Side-chain changes in a nanobody against a glyoxalase-like protein

The target is a glyoxalase-like domain-containing protein from Hyphomicrobiales, possibly a single domain of it. Its site combines an alanine-rich helix, a short strand and loops bearing acidic residues.

Target sequence: MEGWLIAFETAPTGNPLFWAVHVVDETAAVIAAAAAAGLDADTPVLSGPNRTSSIESFGPGPGEVAFVGDIGMPG

Starting nanobody sequence: QLQLVESGGGLVQAGGSLRLSCTASGSTTVMGWFRQGPGKEREFVAYINMIRGRTYYADSVKGRFTISRDNAKNTLYLQMNSLKSEDTAVYYCAAVTEARGPHRLVWGKGTRVTVSS

At the start, the binder's V30, F44 and Y47 gather around I31 of the target helix. Its second variable loop, CDR2, faces target D40 and D42, while its third, CDR3, meets both the helix and the strand from G63 to V65.

All structures and effects here come from computer predictions of the interface, and none is measured. Each trial makes one change to the parent sequence, meaning the best design up to that point.

What happens with R to N at position 104, in CDR3?

Prediction: The change is expected to hurt, so R104 stays. The arginine lies against target G63 and E64 and forms a salt bridge with E64, whereas the asparagine variant cannot be placed reliably on the target. A short polar side chain may lack the hydrocarbon surface to rest along this strand.

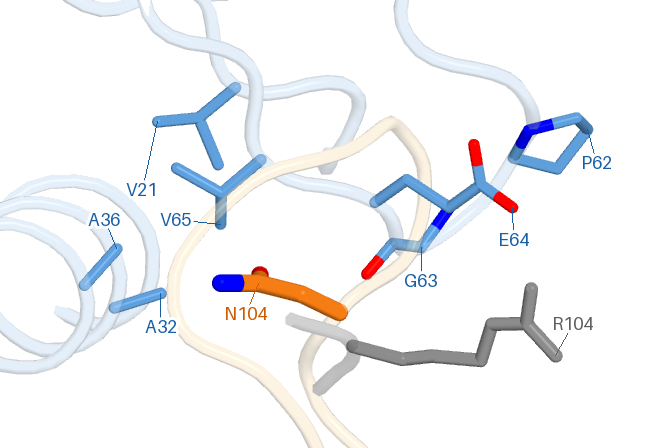
R to N at position 104, overlaid on the parent's pose, with the old side chain gray, the new one orange and target residues, including G63, E64 and V65, blue. Here and below, any dashes link polar atoms that lie close in one sampled model; only those that persist from model to model count as bonds in the text.

How does R to W at position 104 fare?

Prediction: Tryptophan is disfavored by the calculation and is not kept. Arginine's contacts with target G63 and E64 give way to an uncertain binding arrangement. Tryptophan has ample nonpolar surface, so its broad, rigid ring may be the wrong shape here.

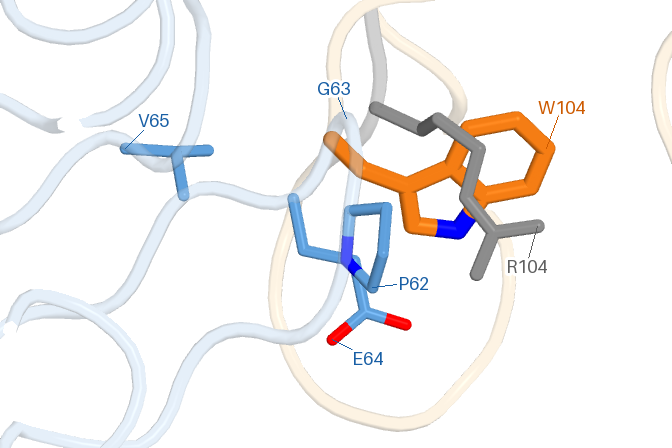
R to W at position 104, beside target P62, G63, E64 and V65.

What is the effect of I to R at position 51, in CDR2?

Prediction: This change is predicted to improve binding, and R51 enters the parent sequence. Neither residue keeps a steady contact with the target, and binder R104 loses its salt bridge to target E64, so the contacts do not explain the gain. One possibility is a longer-range attraction between the added positive charge and the acidic target.

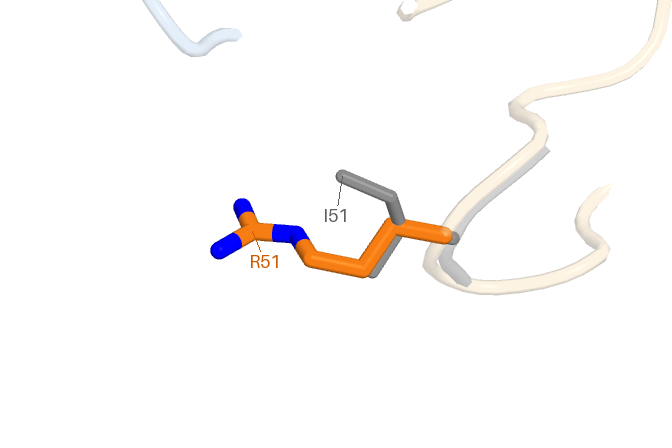
I to R at position 51, with no target residue near enough to be drawn.

What follows from R to V at position 54?

Prediction: The variant is expected to be a weaker binder and is set aside. Arginine forms salt bridges with target D40 and D42, while valine only rests against D40. Binder Y56 also loses its contact with target A41. The likely cost is the loss of charge pairing, which a small hydrocarbon cannot offer an acidic loop.

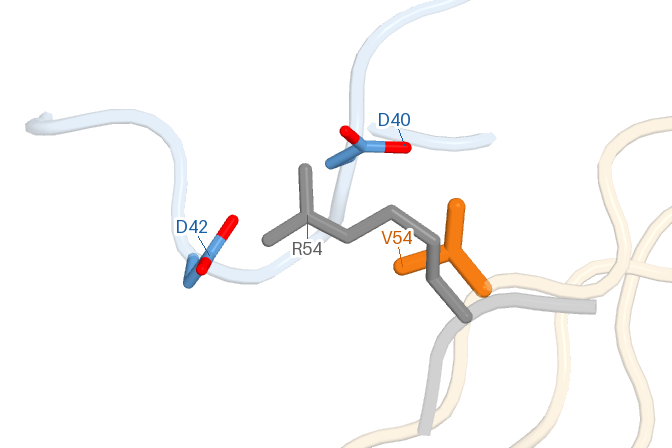
R to V at position 54, with target D40 and D42.

How does the design respond to V to W at position 96, early in CDR3?

Prediction: The change is predicted to impair binding severely, and V96 remains. Valine sits against A32 and A35 of the target helix, but with tryptophan no dependable complex emerges. Alanines let a partner approach closely, probably leaving too little room for a double ring.

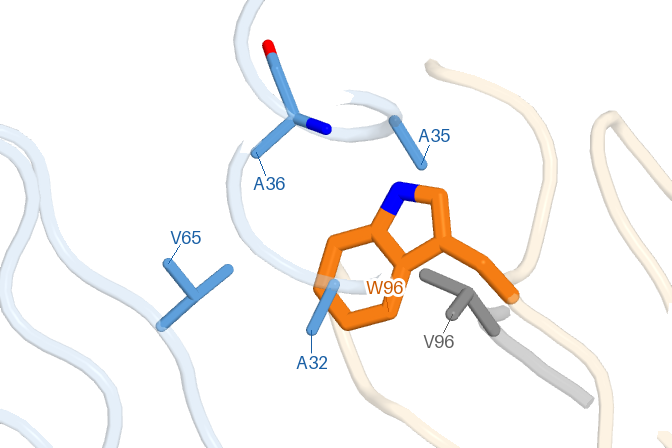
V to W at position 96, near target A32, A35, A36 and V65.

What about V to T at position 96?

Prediction: Threonine is strongly disfavored by the calculation, so valine is retained. Valine's fit against target A32 and A35 is replaced by an unresolved pose. Threonine has nearly the same shape, with a hydroxyl in place of a methyl, which suggests that this patch needs nonpolar character as well as a suitable size.

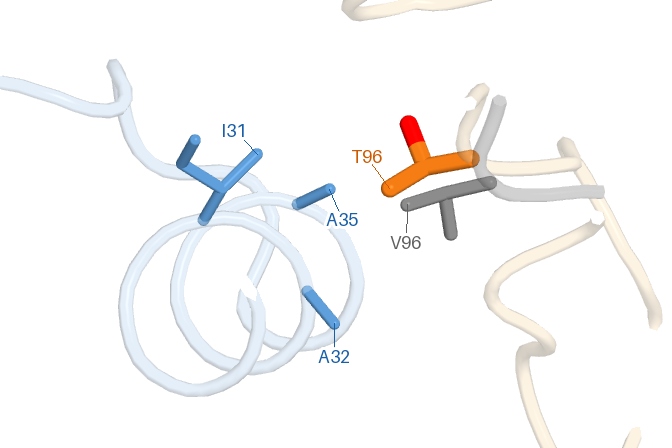
V to T at position 96, facing target I31, A32 and A35.

What does N to F at position 49, in CDR2, do?

Prediction: A much weaker binder is expected, and the change is dropped. Asparagine only grazes target D40, and the phenylalanine variant has no trustworthy placement. A large nonpolar ring may crowd the acidic loop or disturb CDR2 itself.

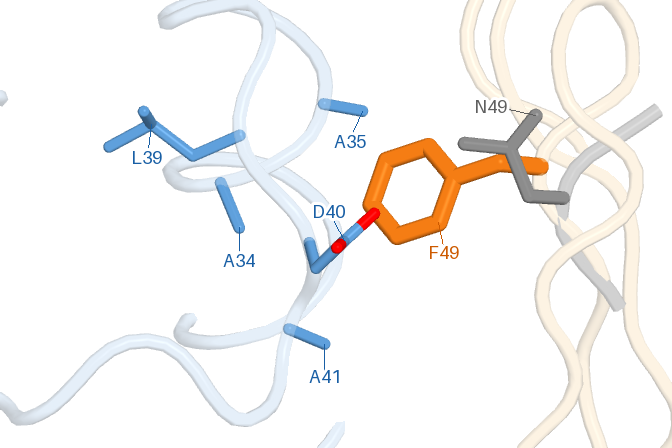
N to F at position 49, with target A35, L39, D40 and A41 among the residues shown.

And how does N to R at position 49 compare with the parent sequence?

Prediction: It is predicted to impair binding, so N49 stays. Arginine turns the glancing contact with target D40 into a salt bridge, but binder R52 loses its own bridge to that residue. Binder Y56 also shifts from target A41 to D40. The new arginine appears to compete for an occupied partner, so a new salt bridge need not be a net gain.

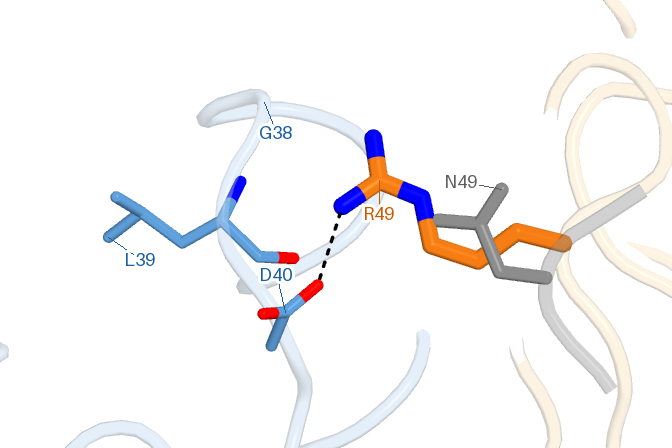
N to R at position 49, next to target G38, L39 and D40.

What comes of R to H at position 104?

Prediction: Histidine is expected to hurt and is not carried forward. In the current parent sequence, arginine touches target E64 and donates a hydrogen bond to the backbone of target P62. Histidine keeps only the E64 contact, and binder Y56 parts from target A41. As with asparagine and tryptophan, the missing feature may be an aliphatic stretch, a run of saturated carbons that can settle against the strand.

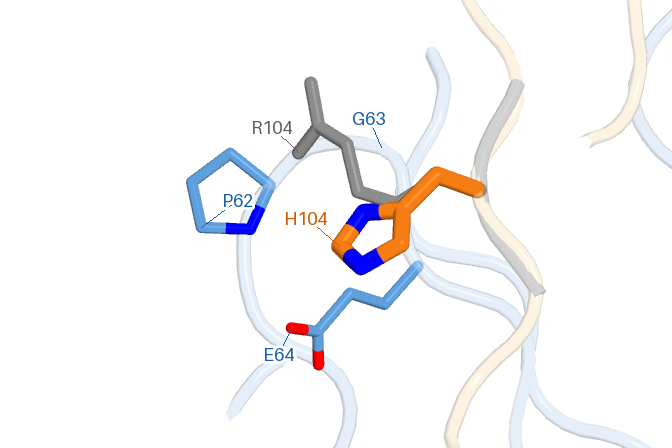
R to H at position 104, alongside target P62, G63 and E64.

How does T to W at position 29, in the first variable loop, turn out?

Prediction: The calculation strongly disfavors it, leaving T29 in place. Threonine makes only marginal contact with target A35, and the tryptophan variant's position on the target is uncertain. Light contact need not mean spare room, and the ring may be too large this close to the helix.

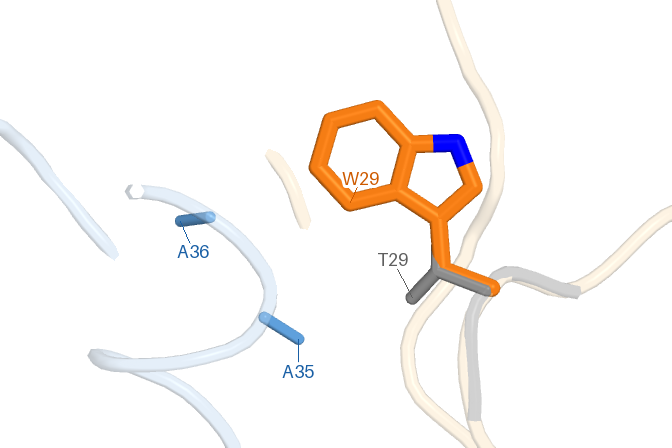
T to W at position 29, near target A35 and A36.

What is the result of V to Q at position 96?

Prediction: This variant is expected to be a far weaker binder and is discarded. Where valine covers target A32 and A35, glutamine yields no reliable model of the complex. Taken with tryptophan and threonine, it points to a position that needs a side chain both compact and nonpolar.

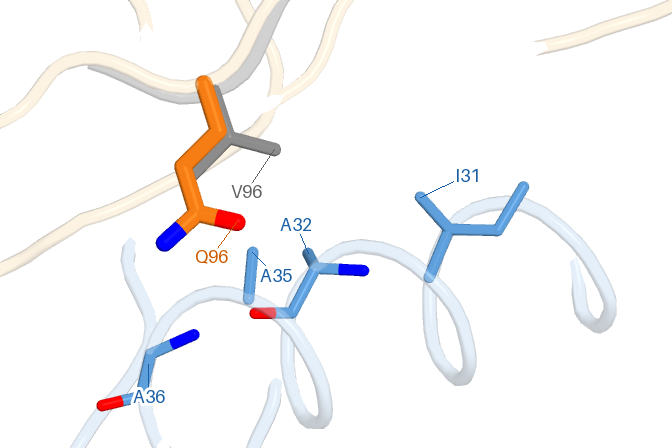
V to Q at position 96, overlaid on the parent's pose, with target I31, A32, A35 and A36.

What happens with H to N at position 103, in CDR3?

Prediction: The change is expected to hurt greatly and is not adopted. Histidine leans on target A36 while its backbone hydrogen-bonds to that of target V65. With asparagine, the binder cannot be positioned with confidence. Asparagine could make the same backbone bond, so the ring's packing may be what steadies this segment.

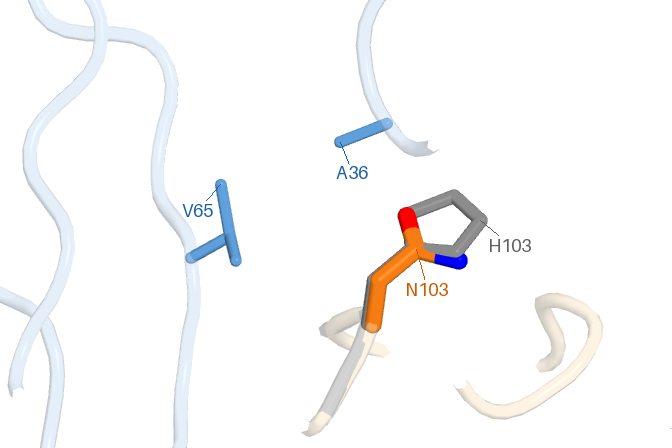
H to N at position 103, with target A36 and V65.

How does P to I at position 102 fare?

Prediction: Isoleucine is favored by the calculation and joins R51 in the parent sequence. Both proline and isoleucine contact target E64. Elsewhere, binder L105 trades target V23 for A32, and binder Y56 loses target A41. Removing proline's backbone constraint may let CDR3 settle differently against the helix, though the contacts give no clear cause.

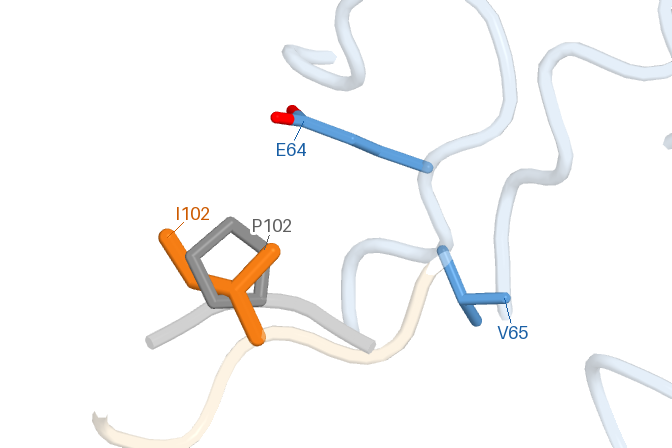
P to I at position 102, beside target E64 and V65.

What is the effect of R to I at position 104?

Prediction: Binding is predicted to stay about the same, so the parent sequence keeps arginine. Both side chains lie against target G63 and E64, and arginine has no salt bridge in this parent. An aliphatic surface seems able to do the job without a positive charge.

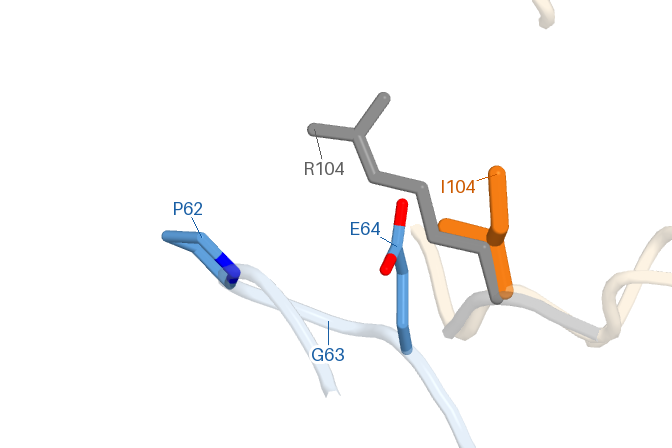
R to I at position 104, with target P62, G63 and E64.

What does H to W at position 103 do?

Prediction: The variant is expected to be a stronger binder, and W103 is carried forward. Tryptophan preserves histidine's contacts with target A36 and V65, including the backbone hydrogen bond to V65, and also reaches target A35. The larger ring probably covers more nonpolar surface between helix and strand, consistent with the poor showing of the smaller asparagine.

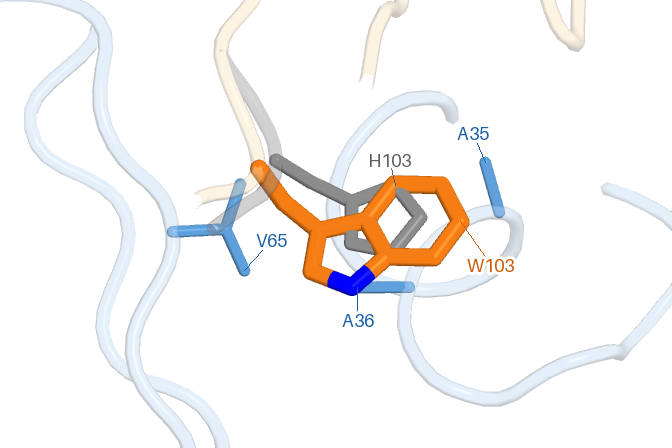
H to W at position 103, near target A35, A36 and V65.

What follows from R to L at position 104?

Prediction: The change is expected neither to help nor to hurt, and R104 remains. Here arginine touches target G63 and forms a salt bridge with E64. Leucine rests against both, and binder Y56 gains a contact with target D42. The salt bridge thus appears dispensable, although leucine and isoleucine are tested in later parent sequences than the other replacements at this position.

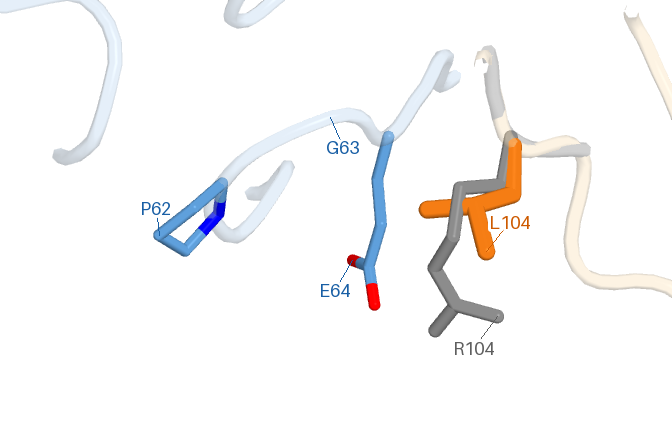
R to L at position 104, alongside target P62, G63 and E64.

The best design overall combines I to R at position 51, P to I at position 102 and H to W at position 103. It is expected to be a far stronger binder than the starting nanobody, and its interface is modelled with confidence.

Final sequence: QLQLVESGGGLVQAGGSLRLSCTASGSTTVMGWFRQGPGKEREFVAYINMRRGRTYYADSVKGRFTISRDNAKNTLYLQMNSLKSEDTAVYYCAAVTEARGIWRLVWGKGTRVTVSS

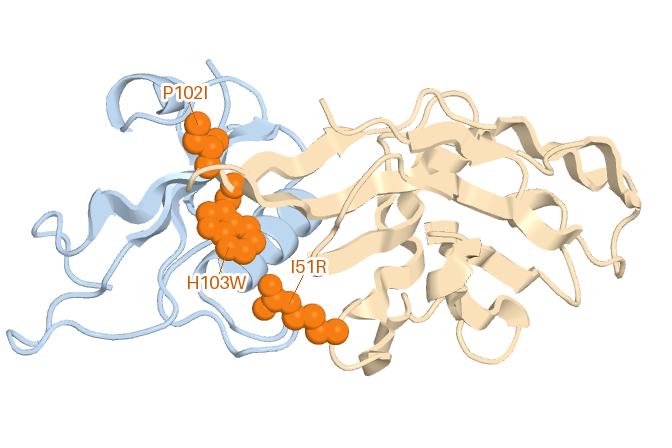
The whole final complex, with the target pale blue, the binder pale orange and the side chains that differ from the start as orange spheres.

Against this target, the predictions favor close nonpolar coverage of the helix. In the final model, binder V30, F44 and Y47 surround target I31, and binder F34, L105 and W107 meet target A28, though none of these is varied. Binder position 96 does best with compact, nonpolar valine against target A32 and A35, and position 103 with a large aromatic ring over target A35, A36 and V65.

Along the strand, the favored design pairs the backbones of binder residues 103 and 105 with those of target V65 and G63. Isoleucine is preferred to proline at binder position 102, and arginine, isoleucine and leucine serve about equally at 104. Near the acidic loop, the predictions favor a positive CDR2, with R52 and R54 bridging to target D40 and R51 helping without steady contact.

The changes to avoid, by these calculations, are bulk or polarity at binder position 96, large rings at 29 and 49, a competing arginine at 49, valine in place of the charge at 54, a small polar residue at 103, and asparagine, histidine or tryptophan at 104.